# Refining a nanobody against a mycobacterial SCP2 domain protein

The target is an SCP2 domain-containing protein from Mycolicibacterium goodii, and the binder is a 112-residue nanobody.

Target sequence: MLREQITALAGAANTRRVAGWTGAVAIVVGEHHWVTCVVGPSAVELSDRSITAPTTLRASSFAALHRWLIDGVDYTHLVASGEFTVLGVYFDVLLLSKVLGLRPDRKASVSR

Starting nanobody: EVQLVESGGGLVQAGGSLRLSCVASGILVEFSVLAWYRQPPGNERDWVATIGGDRTYYADSVKGRFTVSRDNAKNTLYLQMNSLEPEDTATYYCWDVFEEIWGQGTLVTVSS

Predicted complex (target, then binder):
């Protein structure tokens, strides 16, 4: 469910929403690497391998990831609750959220 | 309400330099991801440069000639354009990645 969801979000990603930003965010659950999102100029690729990324998003549990990826809870609320920790460059998680469509745009009425 | 106002455009000879400004209100440029785009006559908008945090990104066509920067005290984004060429002729826009707001643009004409 979660892996299928993030795969679908990466497949529908719109990299033009982040104006030329490229980067990588490693997503970790507890102490274990789950997936690294690699944002290139035109596509988002997912790697099951732990690759070097400047930023790590640590989820306390898979339930926290479910709240983000499925329930549509904004990641900043999950940081505030302690369910998410951002290690490194915190702008990168915001940019990843935008490219994956997990953050409403200014005039969006519906978010995924 | 977020507003972005570009200025500093004009007519310049090839090989010359020009500095564009984008004054922001309703956001703080220090905590934003901001970009420059340009629209050549009769063409679509093309990405030029982006600044966010301590990182800058440039389109290949402007690398080494253009520099994006900001002045947090003046809440202003800058684009320093050097070694200008006739193909740099365009209306230049600033754009906020998070708010998805455009400025009104400033025209740059580079004559041979």
């Amino acid at each position: 469910m979660l892996r299928e969801q993030i795969t679908a979000l990466a497949g529908a990603a719109n990299t033009r929403r982040v104006a030329g930003w490229t980067g990588a965010v490693a997503i970790v659950v507890g102490e274990h690497h789950w997936v690294t999102c690699v944002v290139g100029p035109s596509a988002v690729e997912l790697s099951d391998r732990s690759i070097t990324a400047p930023t790590t998003l640590r989820a306390s549990s898979f339930a926290a990831l479910h709240r983000w990826l499925i329930d549509g809870v904004d990641y900043t609320h999950l940081v505030a609750s302690g369910e998410f920790t951002v290690l490194g460059v915190y702008f990168d998680v915001l940019l990843l959220s935008k490219v994956l469509g997990l953050r409403p745009d200014r005039k969006a009425s519906v978010s995924r | 309400e977020v507003q972005l106002v570009e200025s500093g455009g004009g007519l310049v000879q090839a090989g010359g330099s020009l500095r564009l400004s984008c004054v922001a209100s309703g956001i703080l440029v220090e905590f934003s991801v901001l970009a420059w785009y340009r629209q050549p006559p009769g063409n679509e908008r093309d990405w030029v440069a982006t600044i966010g945090g301590d990182r800058t990104y440039y389109a290949d066509s402007v690398k080494g000639r253009f520099t994006v920067s900001r002045d947090n005290a003046k809440n202003t984004l800058y684009l320093q354009m050097n070694s200008l060429e006739p193909e740099d002729t365009a209306t230049y826009y600033c754009w906020d990645v998070f708010e998805e707001i455009w400025g009104q643009g400033t025209l740059v004409t580079v004559s041979s």

Residues are numbered sequentially along each chain, without an antibody numbering scheme. All structures are computed, and so is every judgment that binding rises or falls; nothing is measured.

In the starting model, the nanobody's framework residues Y37 and W47 rest against target A19, whose backbone forms hydrogen bonds with W47 and CDR2 residue T50. Nearby, binder Y57 lies against target W21. Binder V33 and F98 cover a hydrophobic helical patch made of target F91, L94 and L95, while binder V97 leans on target K98. Salt bridges join binder R55 to target D92 and binder E100 to target K98.

Each round makes one or more swaps in the template, the best design so far, and is judged against it.

## Round 1: Y57V

With Y57V, predicted binding weakens. The CDR2 tyrosine lies against target W21, whereas the valine variant has no reliable modelled pose. A short, branched side chain probably cannot replace the broad surface of a ring. The starting design remains the template.

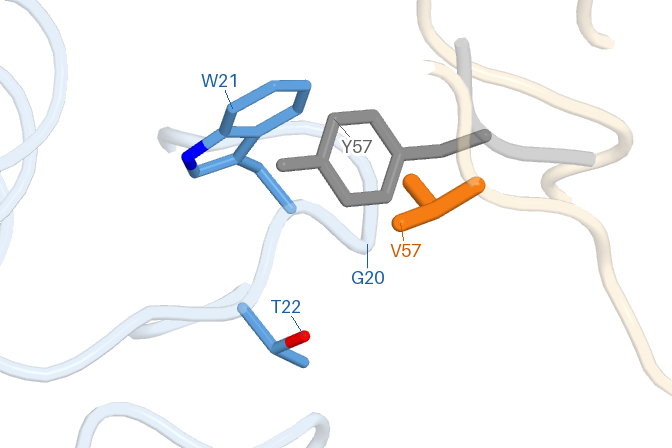
Y57V beside target G20, W21 and T22, with the old side chain gray, the new one orange and target residues blue. The close-ups each come from a single predicted structure, whose polar contacts are dashed; the text counts only contacts that most of the models share.

## Round 2: E100K

E100K is predicted to weaken binding and is dropped. The CDR3 glutamate pairs with target K98, and with lysine in its place the complex cannot be modelled with confidence. Reversing the charge likely turns an attraction into a repulsion.

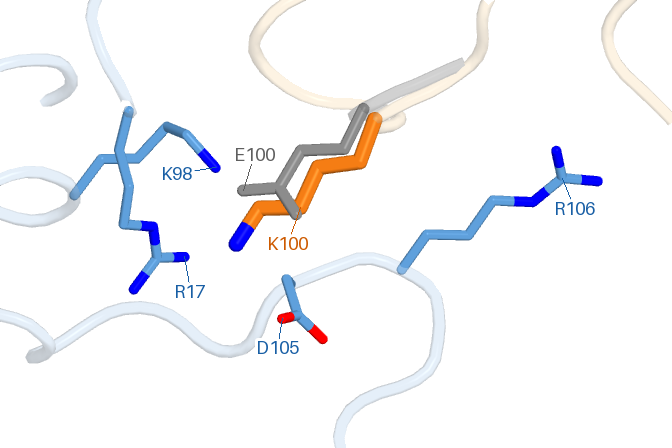
E100K overlaid on the template's pose, near target R17, K98, D105 and R106.

## Round 3: V97F

Here is the call for V97F: predicted binding is down. The CDR3 valine nestles against target K98, but the phenylalanine variant finds no dependable placement. The ring may be too bulky for this spot, and valine stays.

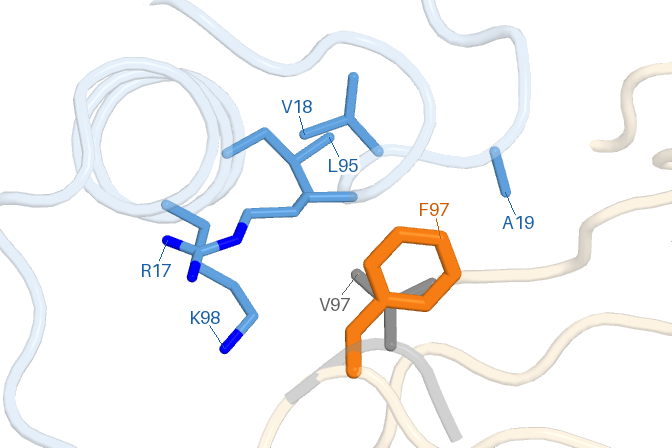
V97F among target R17, V18, A19, L95 and K98.

## Round 4: Y57I

Next comes Y57I, for which computed binding worsens. Isoleucine is a little larger than valine, yet it too leaves the pose uncertain, so tyrosine is retained. Hydrophobicity alone seems insufficient beside target W21, where a flat ring may matter more.

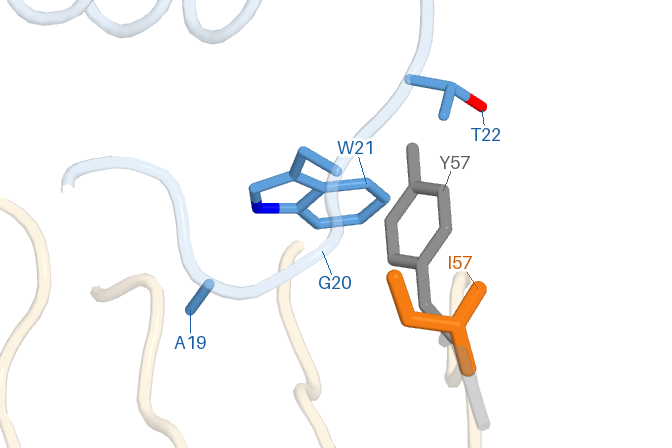
Y57I next to target A19, G20, W21 and T22.

## Round 5: I101L

In our computational screen, I101L is predicted to weaken binding. This CDR3 isoleucine has no consistent contact with the target, yet the leucine variant yields no trustworthy pose. The contacts do not explain the loss, and the swap is discarded.

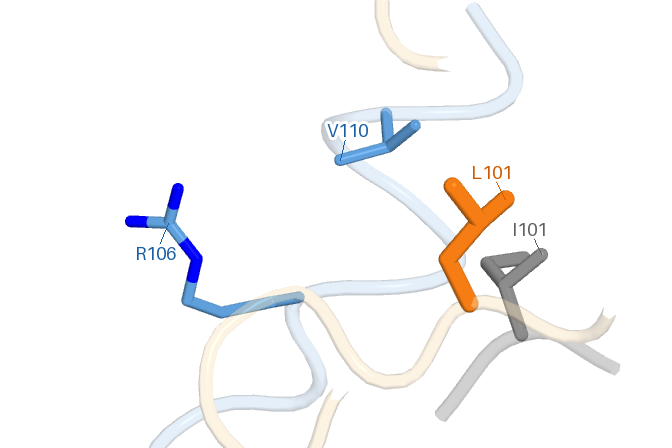
I101L with target R106 and V110.

## Round 6: Y57F

With Y57F, predicted binding improves. Phenylalanine keeps the tyrosine's contact with target W21 and also reaches G20 and T22. Elsewhere, binder E100 gains a hydrogen bond to the backbone of target R106.

This swap removes only a hydroxyl, which may let the ring settle more closely along the target loop. Together with the valine and isoleucine results, it suggests that the ring is the useful part of tyrosine here. F57 enters the template.

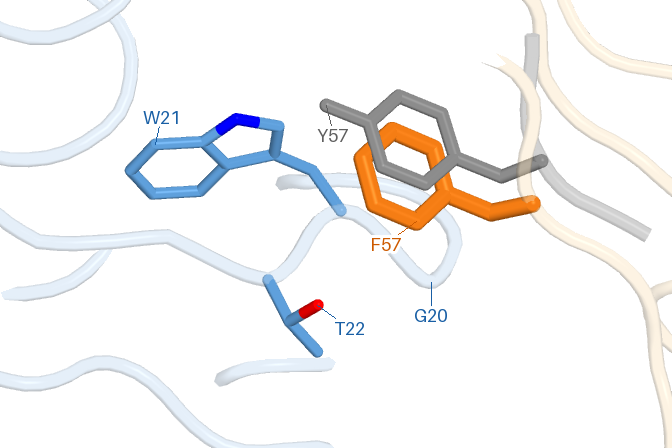
Y57F alongside target G20, W21 and T22.

## Round 7: G52P

G52P improves predicted binding. The CDR2 glycine only grazes target F91, whereas proline presses against L95. Binder T50 also comes to rest on target A19, although binder F98 loses contact with F91.

Proline adds a compact nonpolar surface beside the hydrophobic helix, and it may also stiffen CDR2 in a suitable shape. P52 is carried forward.

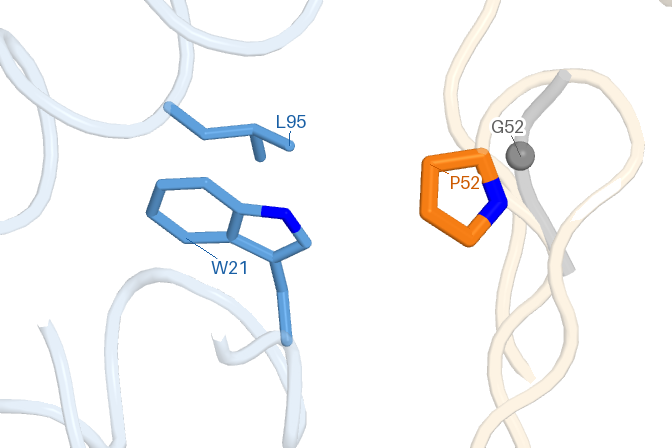
G52P with target W21 and L95.

## Round 8: F31M, F98M and E99M

Here is the call for F31M, F98M and E99M together: predicted binding is up. Binder position 31 just brushes target F91 before and after, and position 99 has no lasting target contact in either form.

The visible change is at binder position 98. Phenylalanine lies on target L94 and L95, while methionine keeps L94 and trades L95 for K98 and R103. Its flexible chain could suit the nonpolar stems of those basic residues, but no swap is tested alone, so none can take the credit. All three join the template.

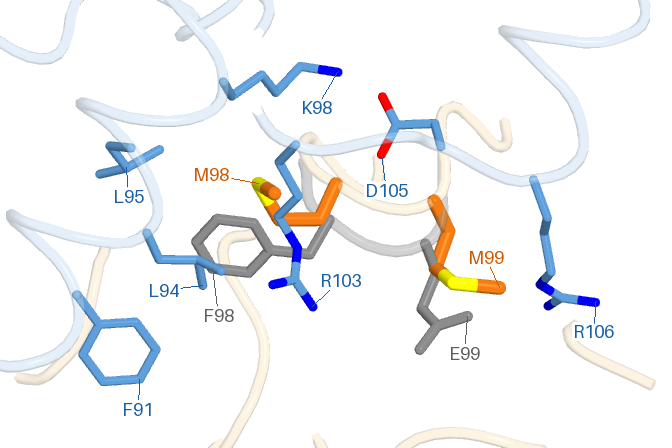
F98M and E99M near target F91, L94, L95, K98 and R103.

## Round 9: V97L

For V97L, computed binding worsens sharply. Valine both touches target K98 and hydrogen-bonds to it through the binder backbone. Leucine keeps the touch and adds target V18 and L95, but the hydrogen bond disappears. Binder M98 also leaves target K98, while binder E100 picks up target D105 and R106.

As with phenylalanine, extra bulk may push CDR3 out of place, at a cost the new contacts do not repay. The template keeps V97.

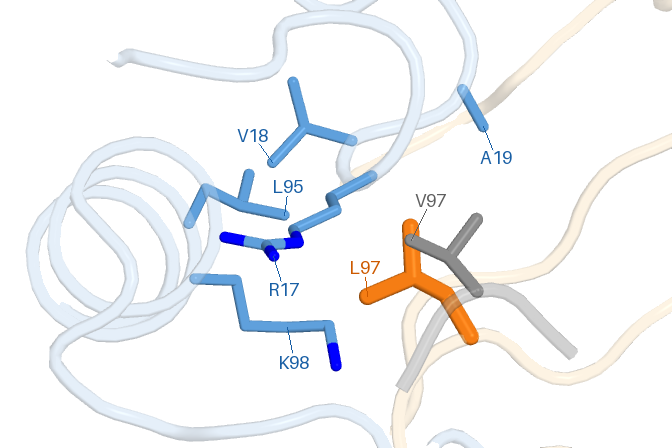
V97L among target R17, V18, A19, L95 and K98.

## Round 10: E30S, S32H and E100D

In our computational screen, E30S, S32H and E100D together are predicted to weaken binding greatly. Both CDR1 positions remain at the fringe of target F91. At binder position 100, the salt bridge to target K98 gives way to an approach to target D105, placing two negative charges close together. Binder M98 loses target K98 too, though binder W95 gains A19.

Aspartate's shorter reach is a plausible cause, but the other swaps may contribute. None is kept.

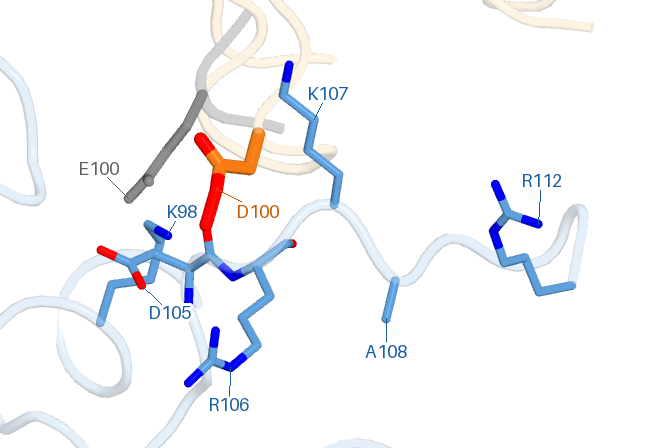
E100D with target K98, D105, R106 and neighboring residues.

## Round 11: A35Y

With A35Y, predicted binding weakens severely. The CDR1 alanine scarcely meets target A19, while tyrosine contacts V18 and A19 and hydrogen-bonds to their backbones. However, binder W47 and T50 lose their own hydrogen bonds to A19, and binder Y37 loses its packing there.

The large ring appears to displace an established network, and new CDR3 contacts with target L94, D105 and R106 do not compensate. Alanine stays.

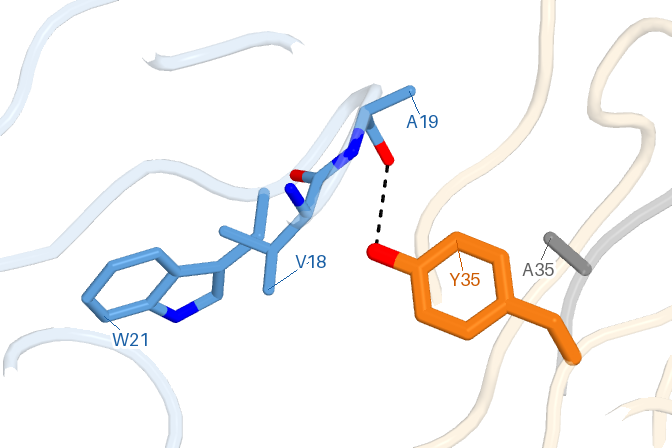
A35Y beside target V18, A19 and W21.

## Round 12: S32I, T50I and R55L

The combination of S32I, T50I and R55L greatly weakens predicted binding and leaves no credible pose. Binder S32 has only a marginal contact with target F91, but isoleucine cannot supply T50's hydroxyl to the target A19 backbone, and leucine cannot replace R55's salt bridge with target D92. Either loss could matter, and their effects cannot be separated. The template is unchanged.

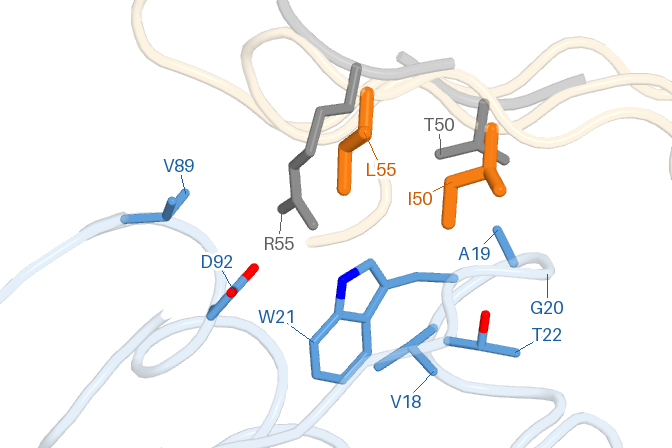
T50I and R55L overlaid on the template's pose, near target A19, W21, V89 and D92.

## Round 13: G53L, V97K and E100D

Here is the call for G53L, V97K and E100D: predicted binding is far down, and the pose is unresolved. Leucine adds bulk where binder G53 skims target F91. Lysine brings a long, positive side chain to V97's place beside target K98, while aspartate shortens that residue's salt-bridge partner. Any of these could be responsible, and all are set aside.

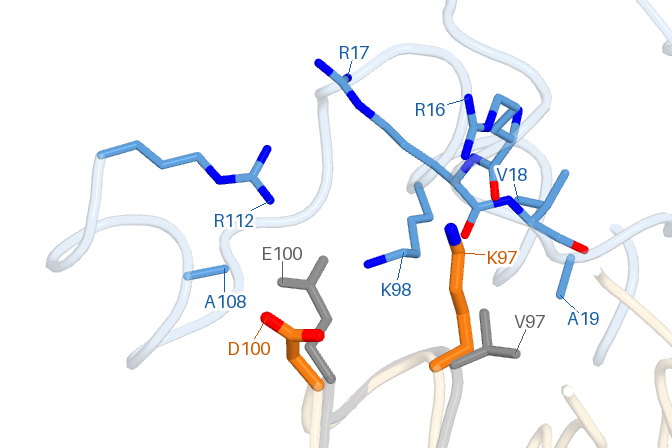
V97K and E100D overlaid on the template's pose, near target R16, R17, V18 and K98.

## Round 14: A35R

Next is A35R, for which computed binding worsens markedly. Where alanine sits lightly beside target A19, arginine gives no convincing complex. Its charge may be unwelcome near target R16 and R17, but size is the simpler explanation because it also fits the tyrosine result. The template retains A35.

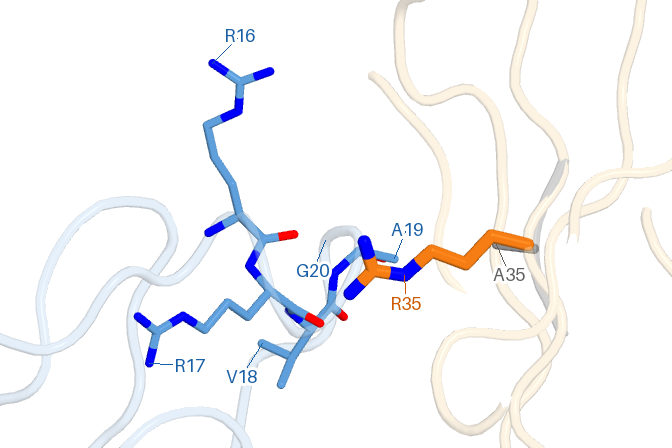
A35R overlaid on the template's pose, beside target R16 through G20.

## Round 15: F57M

In our computational screen, F57M is predicted to weaken binding substantially. Methionine keeps the contacts with target W21 and T22 but loses G20, and the nanobody shifts. Binder M98 gains target P104 and binder E100 packs against target K98, without rescuing the design.

Like valine and isoleucine, methionine lacks the flat ring that seems to seat CDR2 on this loop. F57 stays.

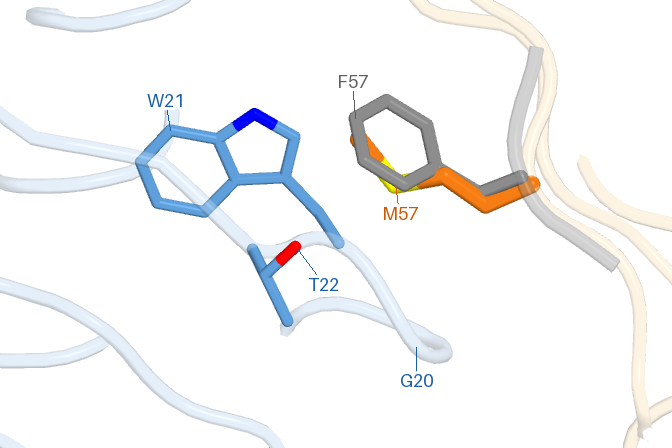
F57M alongside target G20, W21 and T22.

## Round 16: W95Y

With W95Y, predicted binding improves. Neither tryptophan nor tyrosine at this CDR3 position touches the target consistently, but binder M98 gains a contact with target P104. The smaller ring may let CDR3 settle differently, though the contacts do not establish a cause. Y95 enters the template.

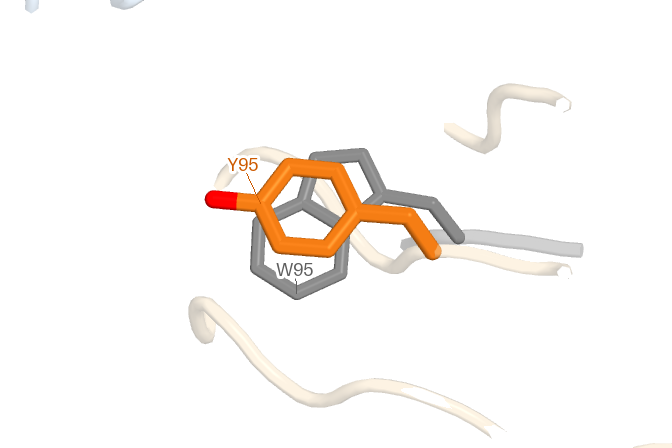
W95Y, with no target residue close enough to be drawn.

## Round 17: T50F

T50F weakens predicted binding considerably. Threonine fits against target A19 and hydrogen-bonds to its backbone, whereas the phenylalanine variant cannot be placed reliably. Losing the hydroxyl and crowding the site are both likely costs, consistent with the earlier variant containing T50I. Threonine is retained.

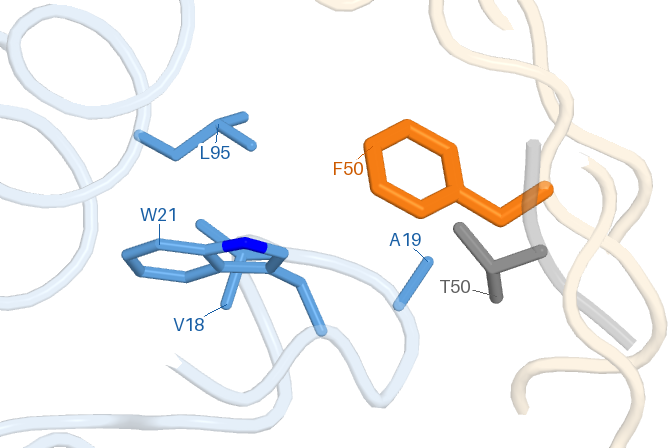
T50F among target V18, A19, W21 and L95.

## Round 18: V33T, G53V and R55Y

Here is the call for V33T, G53V and R55Y: predicted binding is steeply down, with no dependable pose. Threonine adds polarity where binder V33 meets target F91 and L95. Valine enlarges G53 at the edge of F91, and tyrosine removes the charge that pairs R55 with target D92. The blame cannot be assigned to one swap, and none is adopted.

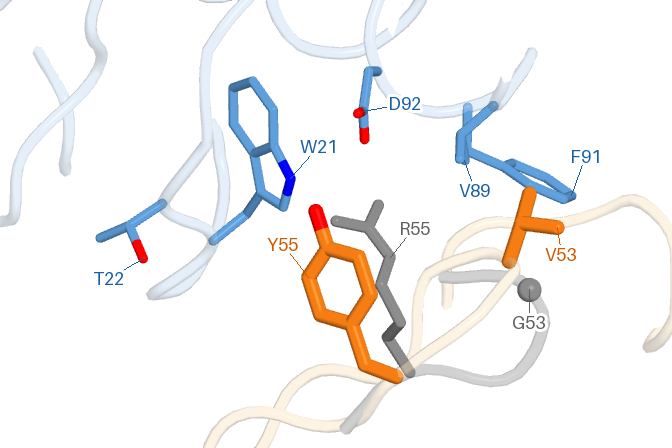
R55Y and G53V overlaid on the template's pose, near target W21, V89, F91 and D92.

## The resulting design

The best design is the template from round 16, carrying F31M, G52P, Y57F, W95Y, F98M and E99M. It is predicted to bind far better than the starting nanobody, and its interface is modelled with confidence.

Final nanobody: EVQLVESGGGLVQAGGSLRLSCVASGILVEMSVLAWYRQPPGNERDWVATIPGDRTFYADSVKGRFTVSRDNAKNTLYLQMNSLEPEDTATYYCYDVMMEIWGQGTLVTVSS

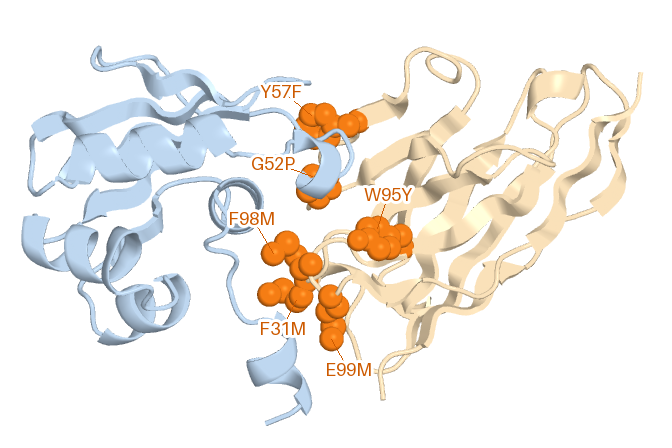
The final complex, with the target pale blue, the binder pale orange and side chains that differ from the start as orange spheres.

## What this target wants from a binder

Along the target loop from A19 to T22, the predictions favor an aromatic ring at binder position 57, with phenylalanine ahead of tyrosine. They also favor preserving the network around target A19: packing from binder Y37, hydrogen bonds from W47 and T50, and a small residue at position 35.

On the helix bearing target F91, L94, L95 and K98, the favored binder surface is nonpolar and modest in size. V33 and P52 cover F91 and L95, while V97 fits against V18 and K98 with its backbone hydrogen bond intact. Binder M98 spans target L94, K98 and P104, though its benefit is seen only together with M31 and M99. Away from direct contact, the models prefer tyrosine at binder position 95 and isoleucine at 101.

The predictions also favor keeping both salt bridges, binder E100 to target K98 and binder R55 to target D92, although R55 is only ever changed in combination. They argue against a positive charge at binder position 100, non-aromatic residues at 57, and extra bulk at 35, 50 or 97, where new contacts can cost the hydrogen bonds already in place.